Editing a minibinder for ATP synthase subunit delta

The target is F0F1 ATP synthase subunit delta from Zoogloeaceae.

Target sequence: MAENVTIARPYADAAFELARGAGALGPWSEALDRLAALAADSTMRACISDPKLTAGQLVQLVLDVAGTLSAEQQNFVRVLVDNERLQVLPEIRDLFVALKNEHEGVLEAEIASAFPSTMQR

Starting minibinder sequence: QSEEELEREIRRLKKKIRKAERRLERARERGDGDEEEVEDELSTLYILLLIKRRMLEDVIEEEEEEEQ

Predicted structure:
Amino acid sequence: MAENVTIARPYADAAFELARGAGALGPWSEALDRLAALAADSTMRACISDPKLTAGQLVQLVLDVAGTLSAEQQNFVRVLVDNERLQVLPEIRDLFVALKNEHEGVLEAEIASAFPSTMQR
Amino acid sequence: QSEEELEREIRRLKKKIRKAERRLERARERGDGDEEEVEDELSTLYILLLIKRRMLEDVIEEEEEEEQ
Repeated sequence: MAENVTIARPYADAAFELARGAGALGPWSEALDRLAALAADSTMRACISDPKLTAGQLVQLVLDVAGTLSAEQQNFVRVLVDNERLQVLPEIRDLFVALKNEHEGVLEAEIASAFPSTMQR
Repeated sequence: QSEEELEREIRRLKKKIRKAERRLERARERGDGDEEEVEDELSTLYILLLIKRRMLEDVIEEEEEEEQ
């Protein structure tokens, strides 16, 4: 949804900044792939919207299912839960991947302009 | 959410961050092991600050586009 993408954008931007600052774009992309998949799961969506689960319980559920996450990635999950934004994880992941591809494309262009002979290959 | 509301939230977050930084400094001086909890709190506050600043940038850009 276009509204979900608008909501997700500042979160995706923040995740990208964290990942780039840590030199961890790949690991963050892999973590967001897993988080987006669990957020899209119908059983998980029912848990996310369940008023009987506390924020702490929901955080722990996500951390138990998502596989290995770095401490900073776990804290990102806590921020999403506290702000009730787990449901836009698929949009966050898509925007993050777009930012990562853009960043990698800019780096390729910069390398190519510094070494013109490499562009011919 | 308006530019003014976001600016107030950012100021509140910066205040919380300063308080938590002082708590971390004290925890490191004591060396009693509660540093990790304060570090996690600071990490979440820094993350939220990044998010709110991006929201503020979006609001400012929207206002500039509307004036054109």

Every structure and effect described here is a computed prediction, unconfirmed by experiment.

Is the first candidate, I47V with L48N, affinity-enhancing, affinity-reducing or neutral? Both edits sit in the binder's second helix. In the starting design, our initial reference, I47 nestles against the target's L18, N75, F76 and V79, while binder L48 grazes target V79 and N83. The prediction is strongly affinity-reducing, and no reliable bound structure emerges. Shortening one hydrophobic side chain and making its neighbour polar may leave a largely greasy target patch poorly covered.

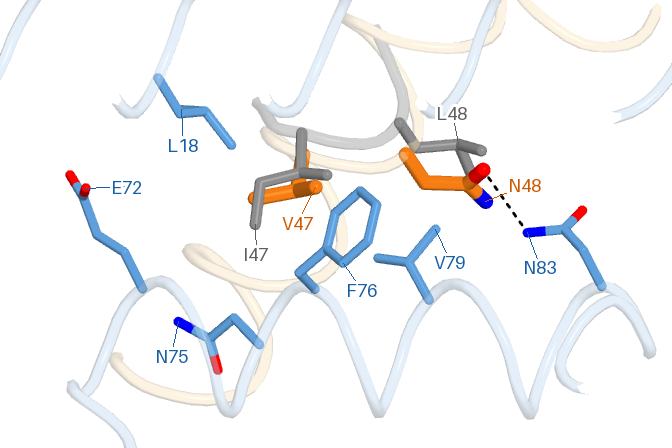
I47V and L48N beside target L18, N75, F76, V79 and N83, with old side chains gray, new ones orange and target residues blue. The close-ups each come from a single predicted structure, whose polar contacts are dashed; a bond that most other predictions lack is treated as absent in the text.

With I47L and L50Y, would the complex be more or less stable? Binder I47 covers that same patch, and L50, a helical turn along, rests on target A14, E17 and L18. Much less stable, the prediction says, and the binder cannot be placed with confidence. Leucine branches differently from isoleucine and tyrosine adds bulk, so either could spoil a close fit.

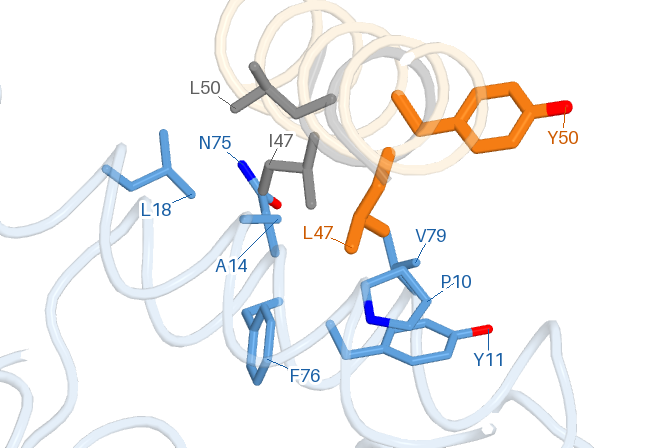
I47L and L50Y with target A14, L18, N75, F76 and V79.

How would T44A and I51V change the interaction? Binder T44 lies against target N75 and V79, and binder I51 against target Y11. They are predicted to strengthen it, and both enter the reference. A44 only skims its neighbours, V51 keeps the Y11 contact, and binder L48 now settles onto target V79. Smaller side chains may let the helix seat better, though neither edit can be credited alone.

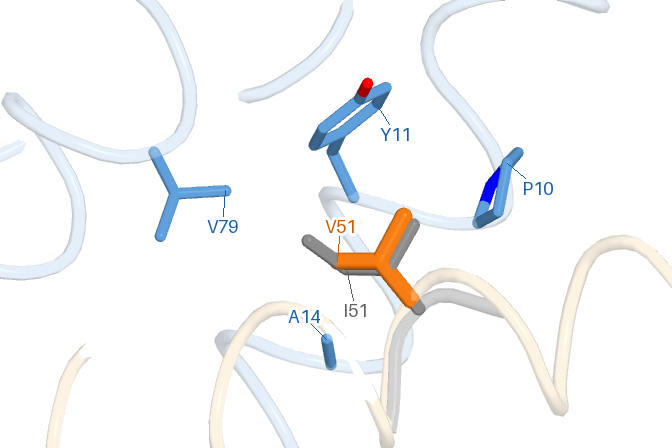
I51V with target P10, Y11, A14 and V79.

Good or bad for binding: A44T with L48S? Binder A44 lightly brushes target N75 and V79, and binder L48 leans on V79. Neither good nor bad, by prediction, so the reference stays. Threonine regains its contacts with both residues, while the short serine hardly reaches V79. A gain may offset a loss, or both edits may matter little.

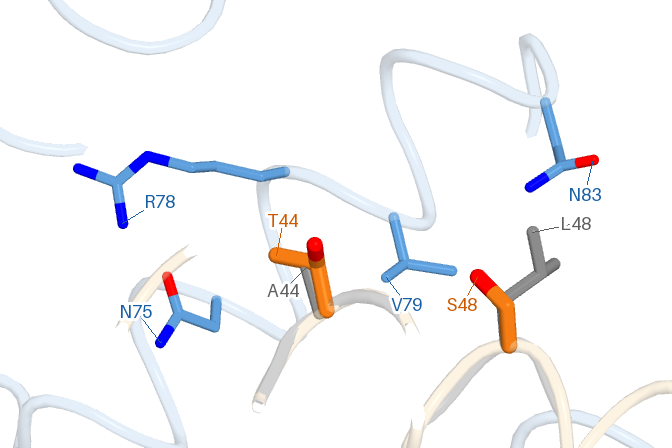
A44T and L48S with target N75, R78, V79 and N83.

Does V51W with M55Y improve binding? Binder V51 meets target Y11, and binder M55 lies across target P10 and Y11. No, predicted binding is far worse, with no dependable docked arrangement. Two large aromatic rings may be more than the surface around Y11 can accommodate.

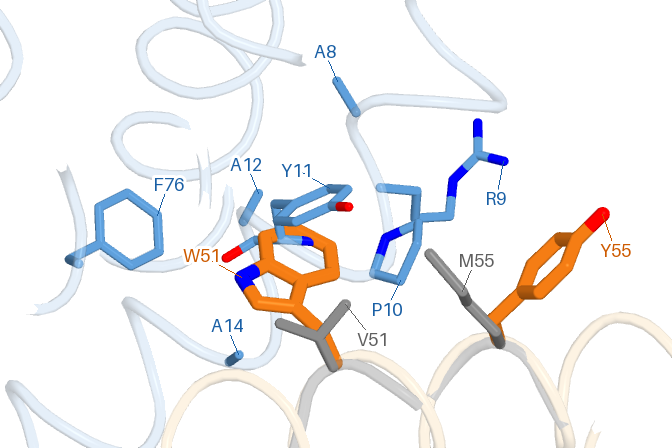
V51W and M55Y laid onto the reference pose, near target P10, Y11 and A14.

Would a candidate with S43M and V51T outcompete the reference? Binder S43 touches and hydrogen-bonds to target N75, while binder V51 sits against target Y11. No, it is expected to lose badly, and its position on the target is uncertain. Methionine lacks serine's hydrogen-bonding hydroxyl, and threonine puts a polar group into a hydrophobic contact. Either could be responsible.

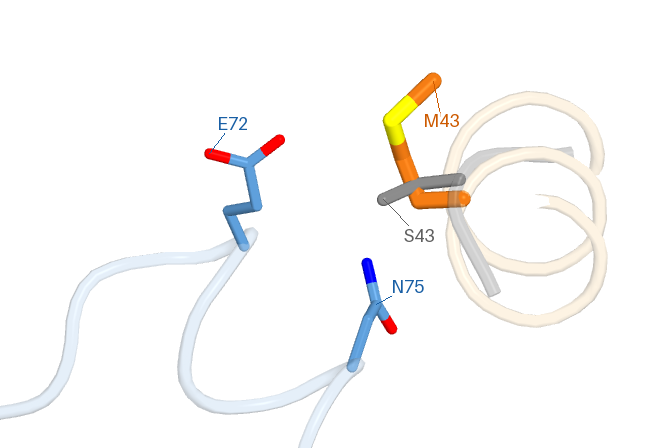
S43M laid onto the reference pose, near target E72 and N75.

Should A44F with K52W count as enhancing, reducing or neutral for affinity? Binder A44 just reaches target N75 and V79, and binder K52 has no consistent partner. Sharply reducing, according to the prediction. Yet F44 presses against target R78, V79 and D82, and W52 grazes target N83. These added contacts do not explain the decline, a reminder that touching more need not mean fitting better.

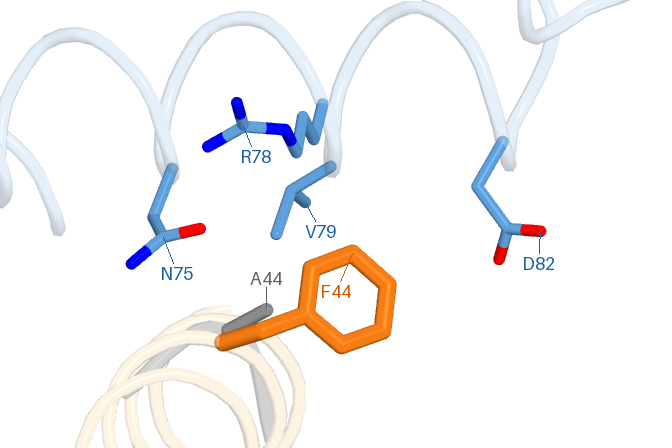
A44F with target N75, R78, V79 and D82.

If L48F and D58V went into the binder, would the complex gain or lose stability? L48 rests on target V79, and D58 has only a glancing contact with target P10. It is predicted to lose a great deal, leaving no trustworthy pose to inspect. Phenylalanine may crowd V79, or valine, a relatively poor helix former, may be a bad fit at 58.

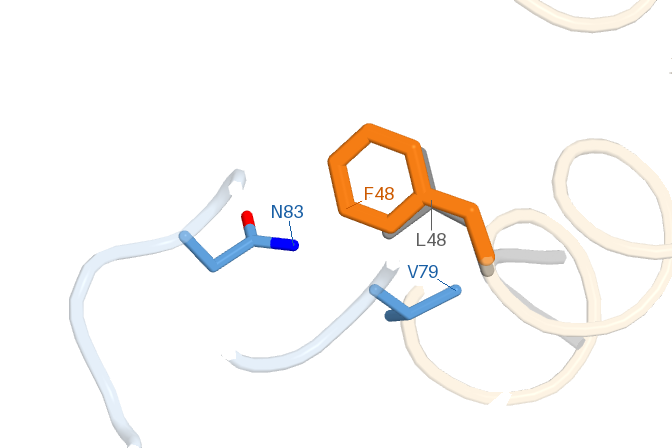
L48F with target V79 and N83.

What would D40E and I47E do to the interaction? Binder D40 skims target N75, while binder I47 sits among target L18, N75, F76 and V79. They would weaken it greatly in the prediction, which finds no convincing complex. The likelier cause is I47E, since burying a charge among hydrophobic residues is costly, although D40E is not tested separately.

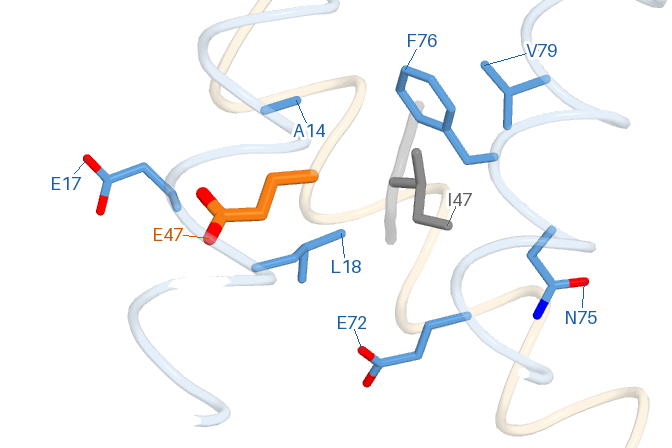
I47E with target L18, N75, F76 and V79.

Is D40N with D58Y good or bad for binding? These binder aspartates lie at opposite ends of the interface, D40 scarcely reaching target N75 and D58 scarcely reaching target P10. Good, as predicted, and both edits join the reference. N40 now sits against N75 and hydrogen-bonds to it. Y58 lies on target R9 and P10 and hydrogen-bonds to target D13, while binder R54 switches its salt bridge from target E17 to D13. Neutral side chains that can both pack and donate hydrogen bonds plausibly secure the two ends, though each edit's share is unknown.

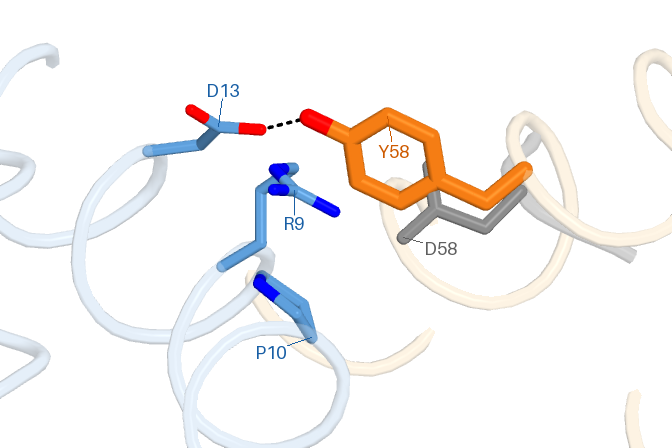
D58Y with target R9, P10 and D13.

Do E36V and L50K improve binding? Binder E36 makes no lasting target contact, whereas binder L50 covers target A14 and L18. No, they make predicted binding worse. V36 also finds no partner, and K50 keeps L18 and forms a salt bridge with target E17 but loses A14. The charge pair may not repay the loss of leucine's hydrophobic cover.

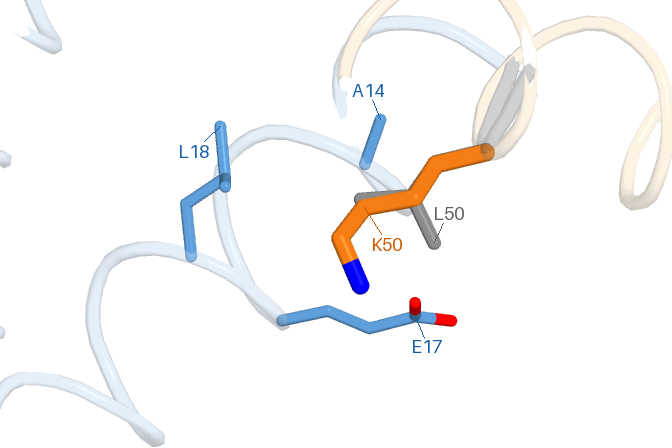
L50K with target A14, E17 and L18.

Would L50K paired with E65R outcompete the reference? This again replaces the leucine on target A14 and L18, along with a glutamate near the binder's end that has no regular target contact. No, it is predicted to lose. R65 stays unengaged, and K50 again meets target L18 and pairs with E17. Suspicion falls on the shared lysine.

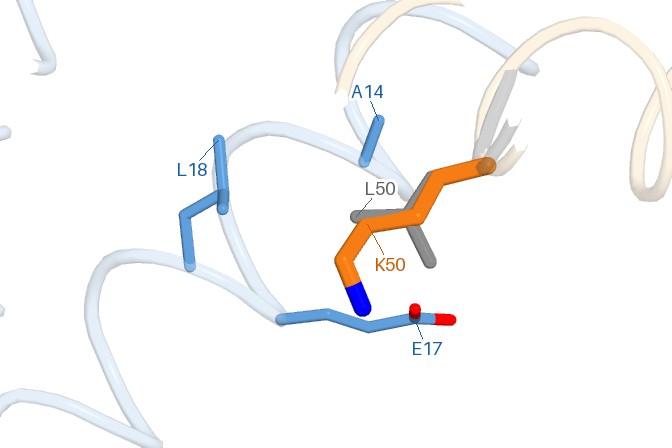
L50K beside target A14, E17 and L18.

Is S2E with L50K affinity-enhancing, affinity-reducing or neutral? Binder S2 lies in a loop with no settled target contact, and binder L50 spans target A14 and L18. Affinity-reducing, as computed. E2 gains no partner, and K50 touches L18 without the salt bridge. The same decline alongside three different noncontacting edits strongly suggests that leucine suits position 50 better than lysine.

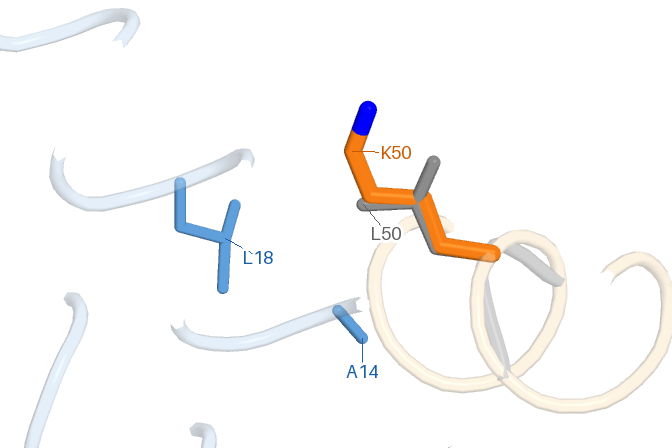
L50K with target A14 and L18.

Would L48I and V51W make the complex more or less stable? Binder L48 contacts target V79, and in the current reference V51 tucks against target P10 and Y11. The modelled complex is far less stable, with no well-defined pose. Both candidates carrying V51W fare very poorly, hinting at too little room for tryptophan, although each has another interface edit.

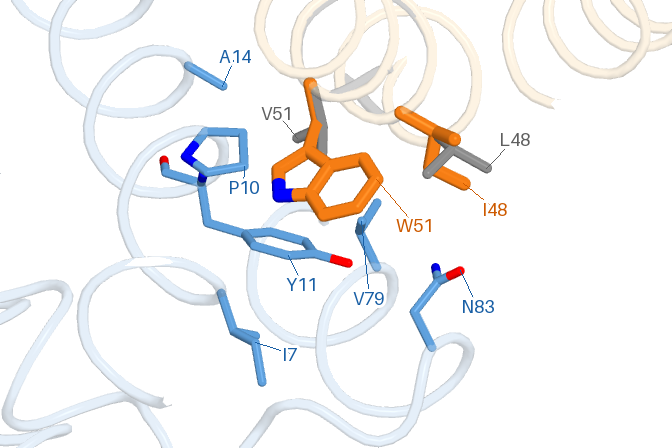
V51W and L48I laid onto the reference pose, near target P10, Y11, V79 and N83.

How would A44T with M55E alter the interaction? Binder A44 brushes target N75 and V79, and binder M55 covers target P10 and Y11. The prediction suggests little change, so the reference stands. T44 meets target N75, R78 and V79, while E55 keeps P10 but loses Y11. Position 55 may be fairly tolerant, unless the threonine is masking a cost.

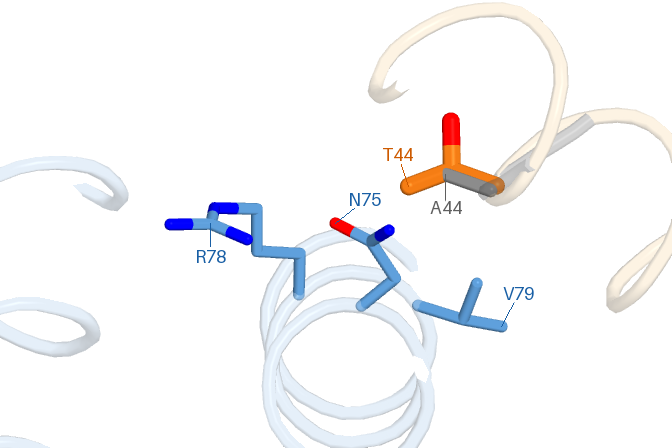
A44T with target N75, R78 and V79.

Good or bad for binding: A44I with L48I? Binder A44 sits loosely by target N75 and V79, and binder L48 lies on V79. Bad, by prediction. I44 contacts N75 and I48 retains V79, but binder N40 and S43 no longer pack against N75. The larger residue at 44 may be nudging them away from their shared partner.

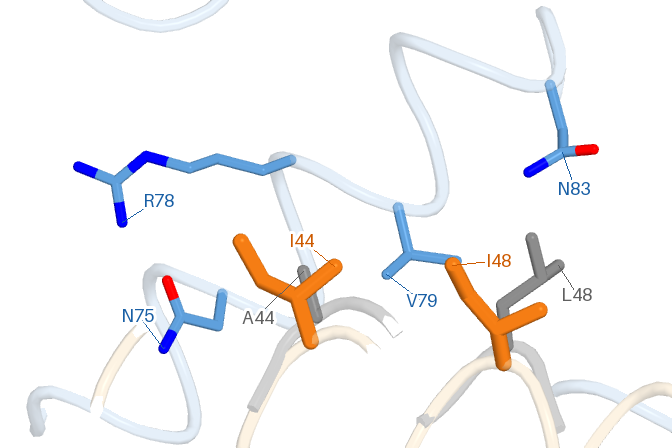
A44I and L48I with target N75, R78, V79 and N83.

Does N40S with I47M improve binding? Binder N40 both rests on and hydrogen-bonds to target N75, and binder I47 fits against target L18, N75, F76 and V79. No, computed binding is far worse. M47 reaches the same residues and S40 keeps the hydrogen bond, but neither S40 nor binder S43 packs against N75. Flexible methionine may fill the site less snugly, or the looser fit around N75 may be to blame.

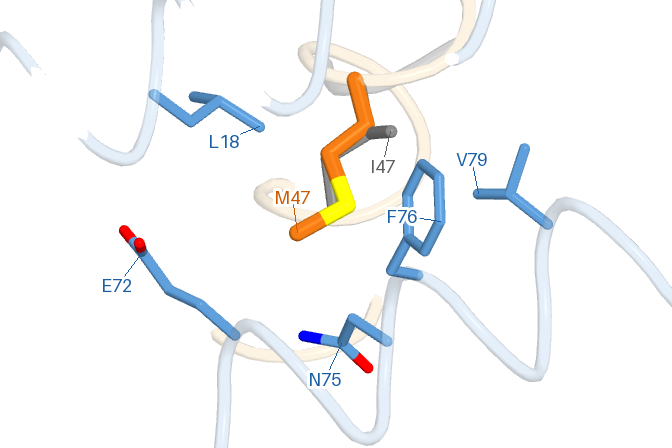
I47M with target L18, N75, F76 and V79.

The best design overall carries D40N, T44A, I51V and D58Y. It is predicted to bind better than the starting design, through a confidently modelled interface.

Final sequence: QSEEELEREIRRLKKKIRKAERRLERARERGDGDEEEVENELSALYILLLVKRRMLEYVIEEEEEEEQ

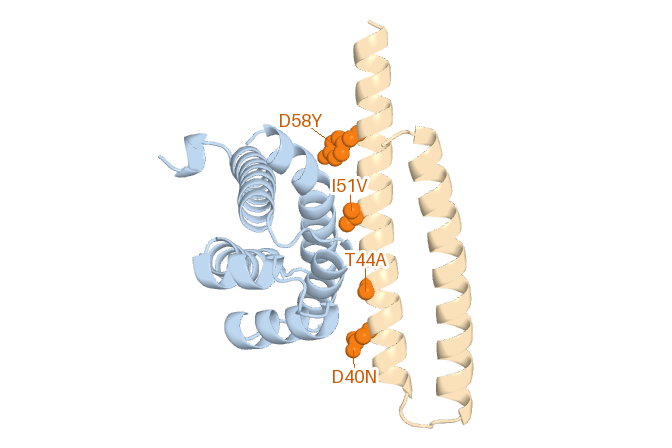
The whole final complex, with the target pale blue, the binder pale orange and side chains that differ from the start as orange spheres.

For this target, the predictions favor a helix face with a hydrophobic middle and hydrogen bonds at both ends. In the middle, they favor binder I47 against target L18, N75, F76 and V79, leucine at 50 over target A14 and L18, and a compact hydrophobe such as valine at 51 beside target P10 and Y11. At one end, the binder's small polar N40 and S43 hold target N75. At the other, binder Y58 covers target R9 and P10 and joins binder R54 in engaging target D13.

Binder position 44 appears to suit alanine or threonine. L48 and M55 add hydrophobic contact but look more forgiving, since serine at 48 or glutamate at 55 is tolerated alongside A44T. Because all edits come in pairs, the clearest thing to avoid is lysine at 50, even when it offers a salt bridge. The predictions also disfavor candidates that replace I47, even with similar hydrophobes, put methionine at 43, add bulk at 44, place phenylalanine or isoleucine at 48, or make 51 large or polar.